# Reading a minibinder's interface with zebrafish LYR motif-containing protein 5B

The target is LYR motif-containing protein 5B from Danio rerio. Its site is mostly helical, with adjoining loops, and mixes hydrophobic side chains with charged ones, many of them basic.

Target sequence: MANPFRAEVKQLYKALLFLGREYPKGADYFRERLRAAFAKNKDMRDPDKIKQLISRGEFVVKELEALYYLRKYRALKKRYYEAE

Starting minibinder, 94 residues: GRRFSRRERRAIDREADRLARHLARLRRMARRGRSRRAIRRAIRRYLSRLPPRDARAYAPFLFVYREGAFLPGGHDAFDFIDLSPEEPRAVLRQ

Modelled complex:
Amino acid sequence: MANPFRAEVKQLYKALLFLGREYPKGADYFRERLRAAFAKNKDMRDPDKIKQLISRGEFVVKELEALYYLRKYRALKKRYYEAE
Amino acid sequence: GRRFSRRERRAIDREADRLARHLARLRRMARRGRSRRAIRRAIRRYLSRLPPRDARAYAPFLFVYREGAFLPGGHDAFDFIDLSPEEPRAVLRQ
């Protein structure tokens, strides 16, 4: 039987794992916490709670993307400052 | 990463500290029940004191950060990502 959330959860895990490679506290730190969070919720069966967890994880993706954009901006700003 | 001069490091640290203080203020405002509108005003005030290029770069992060405070469970809801003031500070130091 197909679980309607299985594919979404797997894709979310992959996205977070990829974004976690550059996490400021280190990729190992992020990966351990990611695994723990998914393990903590692996037996969740309440559809509404599963949707909330997926929504929250998707928001963490947005937070990381915004954080990495700020890092990219800082790197570019430094390059411009030195060129002038 | 690339090495910074002593002057550049001090400037980066000051900028990081200012951002961290602003994020802590936003969290306190949300915790005290201030509205999204009031917090948006605080963000705009902070941004208005930055050079325009900085303001454009910081704004997306600050508004995403604000929305995190209003999610069920706040920034703690998915108990593994701590986007506290220290995380943006670490990014600015890189």

All structures and binding effects here are computed, not measured. Each design mutates the parent, meaning the best binder so far.

## The long loop and the flanking helices

Design 1 changes A to P at position 77 and P to I at position 88, and predicted affinity is much higher. The start has no reliable binding pose, whereas now the binder's loop residue P77 rests on target L53, and I88 in helix 4 grazes target L67. Stiffening the loop and ridding a helix of proline could each help. This becomes the parent.

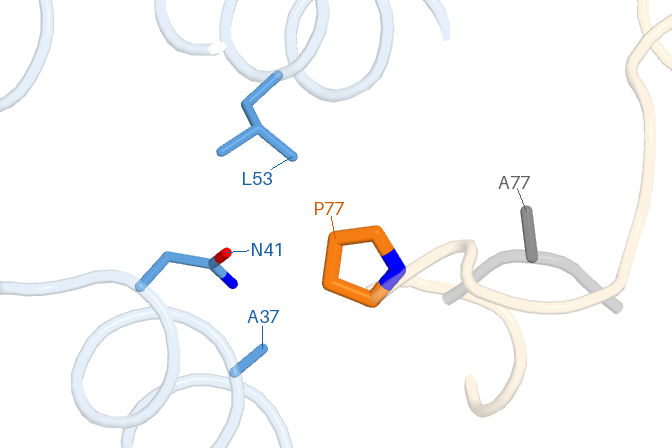
A to P at position 77 near target A37, N41 and L53, with the old side chain gray, the new one orange and target residues blue. In every panel, a dashed line is a polar contact in that particular model; the description keeps to bonds found in a majority of the models.

With E to G at position 15, design 2 has far lower predicted affinity. The helix 1 glutamate only brushes target R74, yet without it the binder cannot be placed reliably. Glycine's flexibility may weaken the helix.

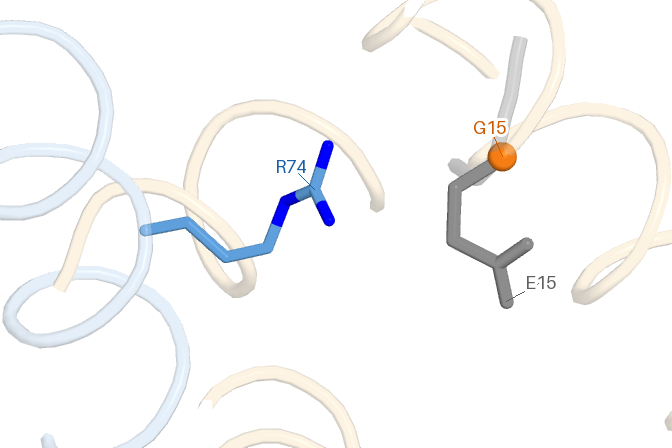
E to G at position 15, overlaid on the parent's pose beside target R74.

Design 3 pairs E to D at position 15 with D to L at position 54. Predicted affinity falls sharply, and the pose becomes uncertain. Leucine cannot reproduce binder D54's side-chain hydrogen bond to target Y73 or its salt bridge to target K77. Aspartate, a poorer helix former than glutamate, may add a cost at 15.

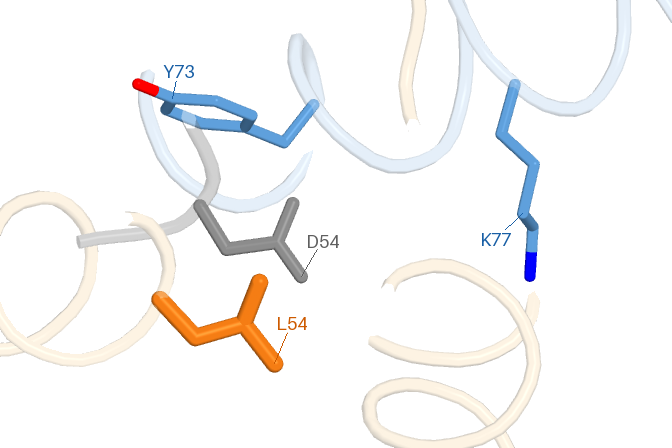
D to L at position 54, with target Y73 and K77.

## Helix 3 and the adjoining loop

Design 4 combines F to R at position 61, L to M at position 71 and D to W at position 79, and predicted affinity rises. Binder R61 keeps phenylalanine's contacts with target A66 and L70 but trades L67 for Y69, plausibly packing with its long aliphatic stem. M71 skims target Q52 where leucine lay against R56 and F59, and position 79 has no lasting contact before or after.

Elsewhere, binder L19 and L23 reach target L70 and binder Y65 hydrogen-bonds to target E63, though some other contacts lapse. No single mutation can take the credit, and all three carry forward.

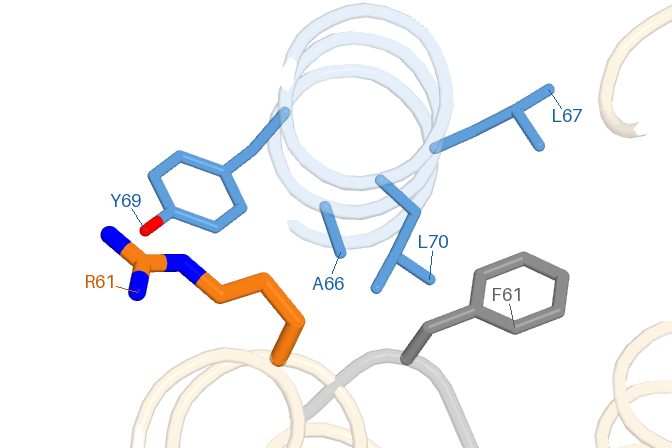
F to R at position 61, with target A66, L67, Y69 and L70.

G to K at position 1, Y to R at position 65 and R to W at position 93 give design 5 much lower predicted affinity, with no dependable pose. In the parent, G1 grazes the target's tail and R93 makes a backbone hydrogen bond with target K78. Losing Y65's grip on target F59 and E63 is a plausible cause, though not isolated.

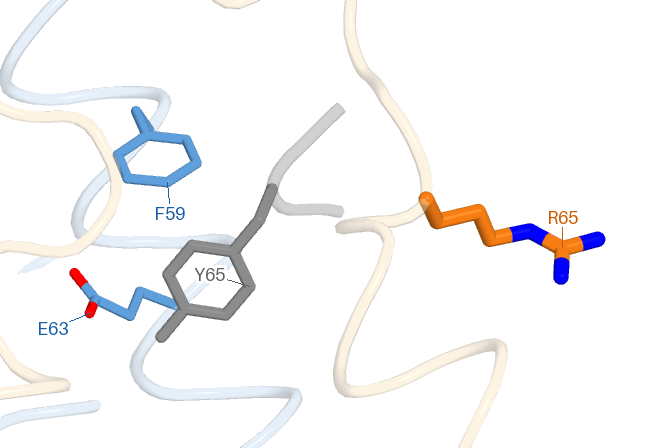
Y to R at position 65, overlaid on the parent's pose beside target F59 and E63.

Design 6, A to R at position 69, is predicted to stabilize the complex and becomes the parent. Both residues touch target S55, but neighboring binder F70 now also lies against target R56. The benefit may therefore come from how the loop settles.

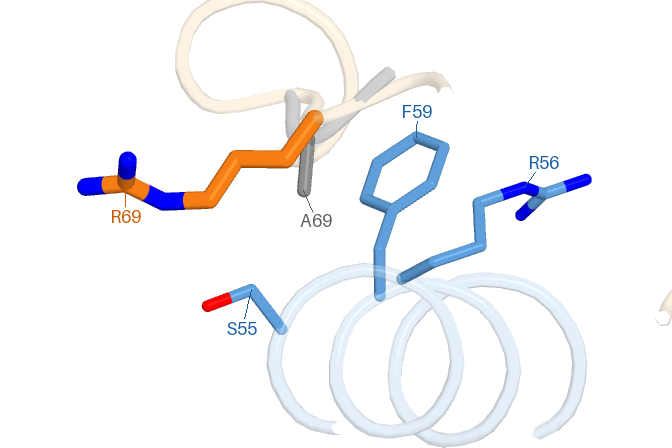
A to R at position 69, with target S55, R56 and F59.

Design 7 carries R to K at position 2, H to D at position 75 and L to W at position 83. Predicted affinity falls. Position 2 loses its faint touch on the target's tail, and 75 remains out of contact. W83 keeps target Y23 and P24 but leaves K25 for E63, L64 and L67, while binder L19 and L23 leave target L70. The bulkier ring may disturb packing elsewhere.

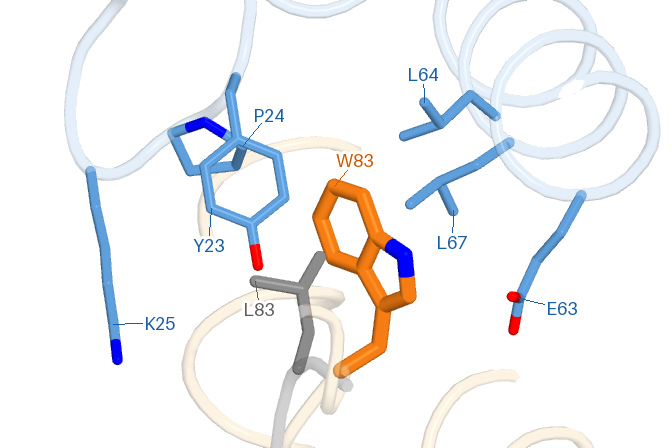
L to W at position 83, with target Y23, P24, K25, E63, L64 and L67.

P to I at position 77, alone in design 8, is predicted to destabilize the complex greatly. Isoleucine keeps target L53 and adds K40 and N41, but binder D76 stops packing against target R56. Proline's constraint on the backbone probably matters more than extra surface.

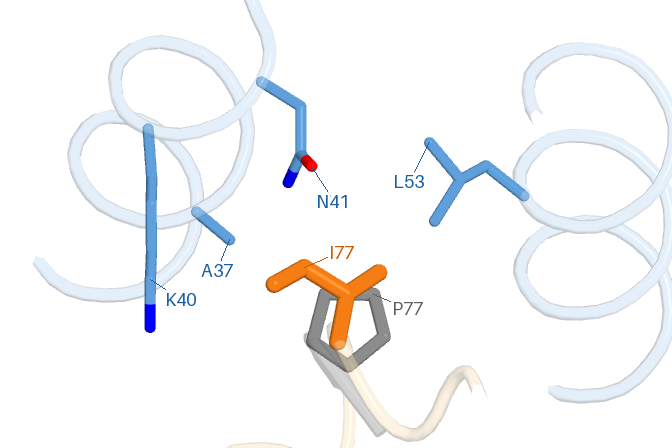
P to I at position 77, with target A37, K40, N41 and L53.

In design 9, R to I at position 61 makes predicted affinity fall steeply. Isoleucine touches target A66 and L67, giving up Y69 and L70. Binder L19 and L23 also leave target L70, and binder R27 loses its salt bridge to target E63. This suggests that R61 helps seat helix 1.

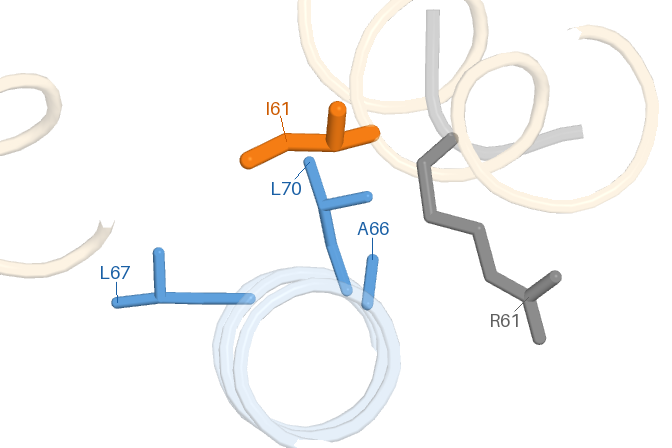
R to I at position 61, with target A66, L67 and L70.

## Around the target's Y23 loop

Design 10 brings R to A at position 61, I to V at position 81 and L to I at position 92, and predicted affinity is lower. A61 no longer reaches target Y69. V81 keeps target V60 and adds L64, but loses F30 and Y23, including the backbone hydrogen bond. I92 still touches target R74, without leucine's backbone bond there or its contact with target L70. Even conservative swaps may shift a backbone.

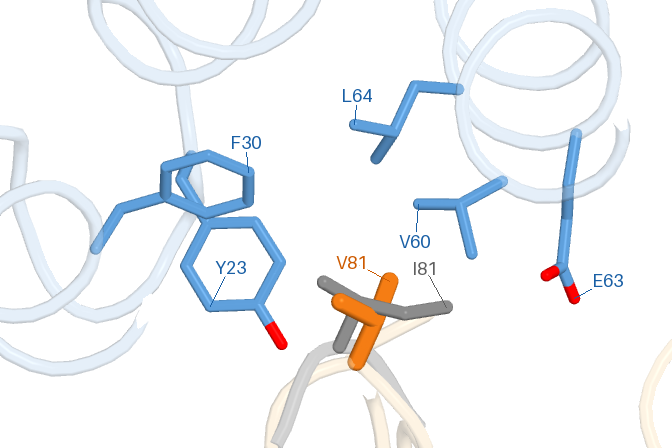
I to V at position 81, with target Y23, F30, V60 and L64.

With F to E at position 4, I to R at position 12 and I to G at position 81, design 11 has far lower predicted affinity and no settled pose. In the parent, F4 lies against target K78 and Y81, I12 makes a backbone hydrogen bond with target R74, and I81 nestles among target Y23, F30 and V60. Any of these lost hydrophobic side chains could be responsible.

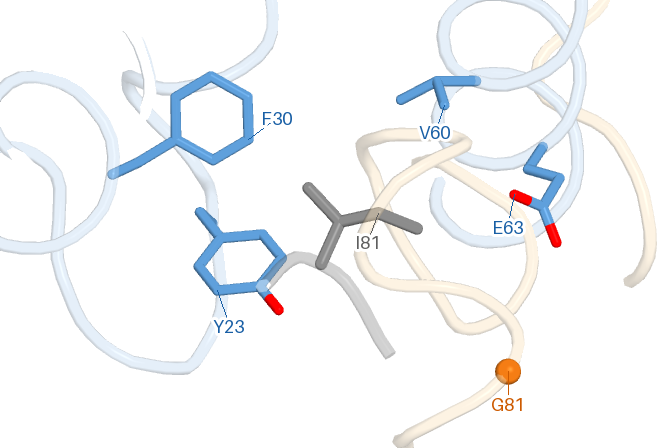
I to G at position 81, overlaid on the parent's pose near target Y23, F30 and V60.

## Along the target's long helix

Design 12 changes R to F at position 27, Y to L at position 58 and D to A at position 76. Predicted affinity falls sharply. F27 and A76 still touch target E63 and R56 respectively, but both salt bridges are gone. L58 retains target Y73 while losing L70 and the hydrogen bond to R74. Nonpolar contact seems a poor substitute for these polar pairings.

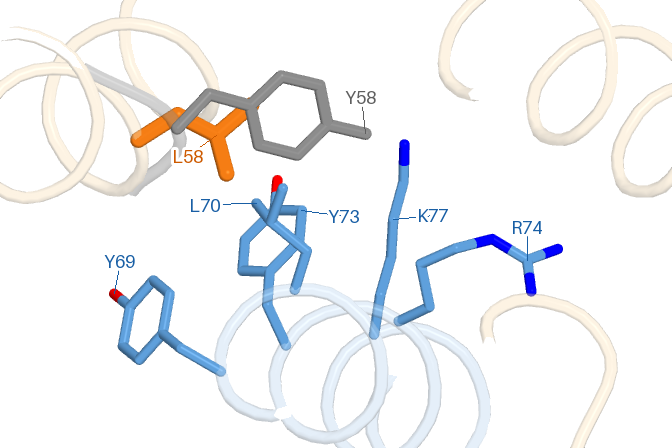
Y to L at position 58, with target L70, Y73 and R74.

Design 13 combines R to S at position 31, R to A at position 69 and L to F at position 83, and is predicted to destabilize the complex strongly. S31 removes a positive charge near target R56, A69 loses target S55, and F83 exchanges target P24 and K25 for L64 and L67. The pose shifts and binder L19 and L23 leave target L70, apparently outweighing any relief from charge repulsion.

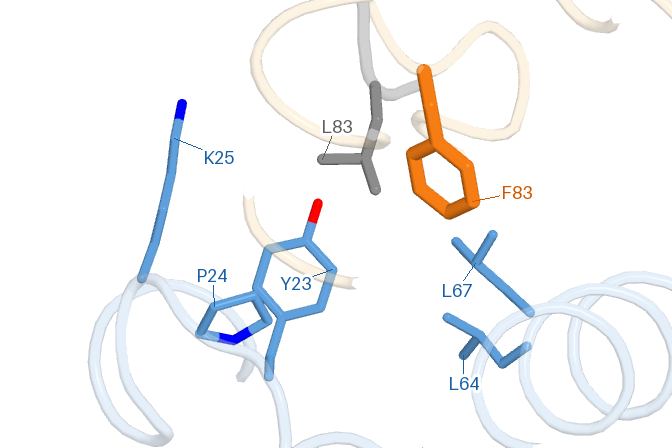
L to F at position 83, with target Y23, P24, K25, L64 and L67.

Y to F at position 58 and D to P at position 76 leave design 14 with much lower predicted affinity and an unresolved pose. Phenylalanine lacks the hydroxyl that presumably bonds to target R74, and proline cannot form a salt bridge with target R56. Their effects cannot be separated here.

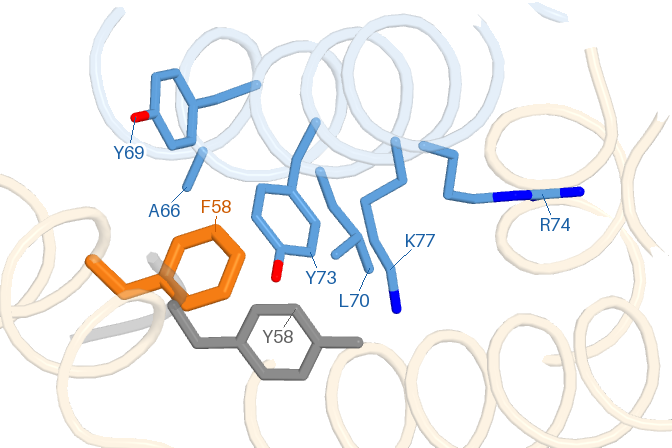
Y to F at position 58, with target L70, Y73 and R74.

In design 15, G to R at position 68, predicted affinity falls a long way. Glycine grazes target F59, while arginine finds no steady partner. Binder P77 comes off target L53, and binder Y58 loses its bond to target R74. The loop may need a backbone shape that glycine adopts more easily.

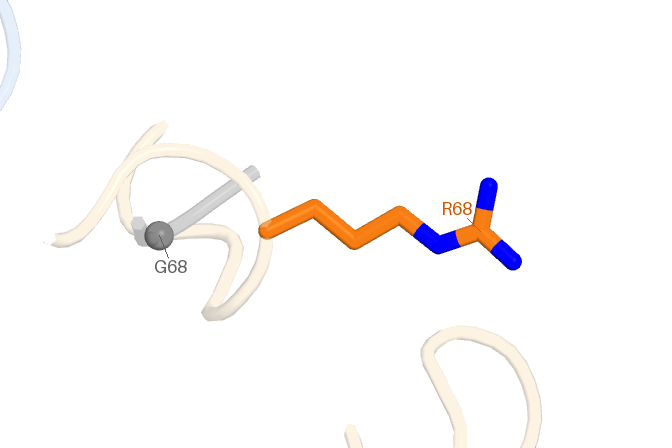
G to R at position 68, with no target residue near enough to draw.

## The hydrophobic patches and their edges

Design 16 pairs D to I at position 76 with F to L at position 78, and predicted affinity is far lower. I76 merely brushes target R56, without the salt bridge. Binder F78 sits among target L16, F38, R56, G57 and V60, whereas leucine holds none of them, perhaps because it cannot fill that pocket.

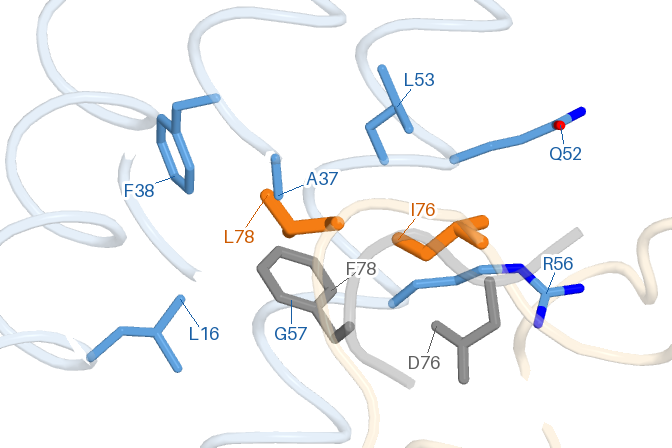
F to L at position 78 and D to I at position 76, with target L16, F38, R56 and G57.

E to V at position 15 and P to A at position 77, in design 17, are predicted to destabilize the complex severely. No reliable pose remains, so E15's touch on target R74 and P77's on target L53 have no clear replacements. The result fits the earlier signs that position 15 prefers a good helix former and 77 a proline.

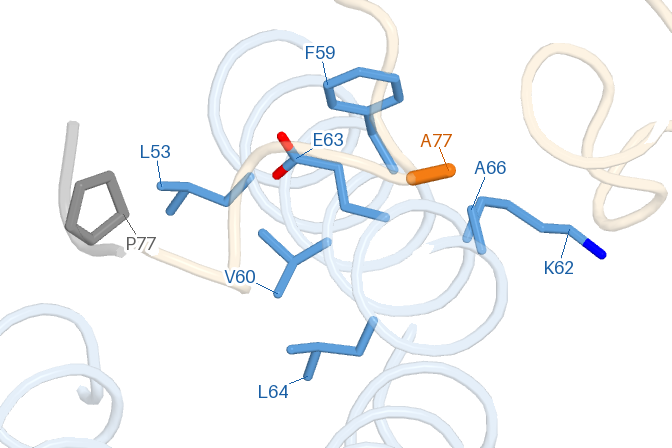
P to A at position 77, overlaid on the parent's pose, with target L53, F59 and V60 among the residues drawn.

Design 18 has A to V at position 57, R to F at position 61 and H to L at position 75. Predicted affinity falls steeply. V57 extends from target Y73 to Y69 and L70, F61 trades target Y69 for L67, and position 75 stays unengaged. Binder L19, L23 and R27 lose their contacts, as with isoleucine at 61, which points toward the missing arginine.

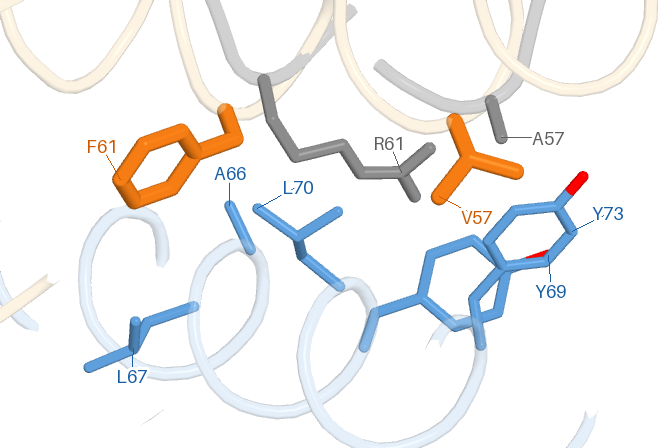
R to F at position 61 and A to V at position 57, with target A66, L67, Y69, L70 and Y73.

With R to G at position 61 and F to K at position 80, design 19 has much lower predicted affinity and no trustworthy pose. Glycine removes the side chain that meets target A66, Y69 and L70. Lysine puts a positive charge where a ring lay against target F30, R33 and L34, probably a poor match for that oily, basic patch.

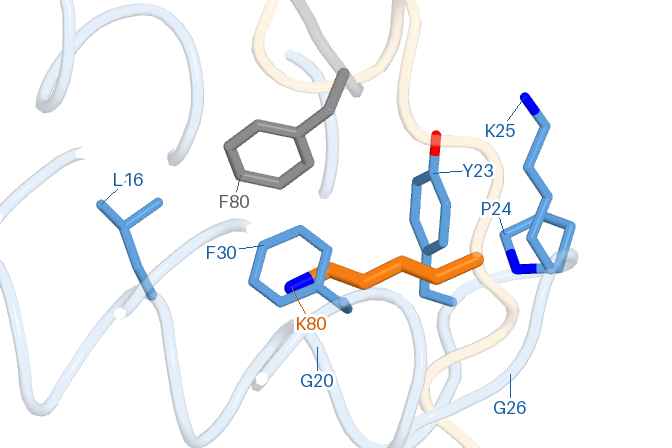
F to K at position 80, overlaid on the parent's pose, with target L16, Y23 and F30 among the residues drawn.

## The whole interface

Design 6 is best overall, with a confidently modelled interface and far higher predicted affinity than the start. It carries R61, R69, M71, P77, W79 and I88.

Final sequence: GRRFSRRERRAIDREADRLARHLARLRRMARRGRSRRAIRRAIRRYLSRLPPRDARAYAPRLFVYREGRFMPGGHDPFWFIDLSPEEIRAVLRQ

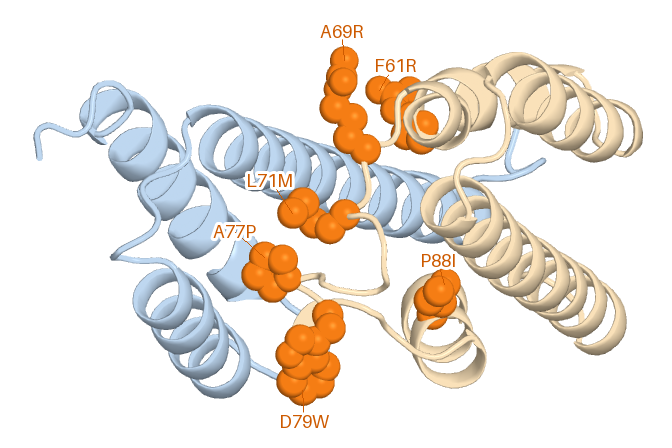
The whole complex, with the target pale blue, the binder pale orange and side chains that differ from the start as orange spheres.

The predictions favor a binder loop that presents aromatic F78 and F80 to the target's hydrophobic patches, with aliphatic I81 and L83 beside target Y23. Single mutations support glycine at 68, arginine at 69 and proline at 77, probably for loop shape, along with glutamate at 15 and arginine at 61.

Along the target's long helix, they favor hydrophobic binder L19, L23 and L92 on target L70, bordered by polar pairs: binder R27 and Y65 with target E63, binder D54 with target K77, binder Y58 with target R74, and binder D76 with target R56. Support for these and for the loop's hydrophobic residues is less direct, resting on contacts and combined mutations.

The predictions argue against poor helix formers at 15, aromatic bulk at 83, and hydrophobic replacements for R61 or the polar pairs. A side chain that touches more of the target can still lower predicted affinity, so check what the rest of the interface gives up.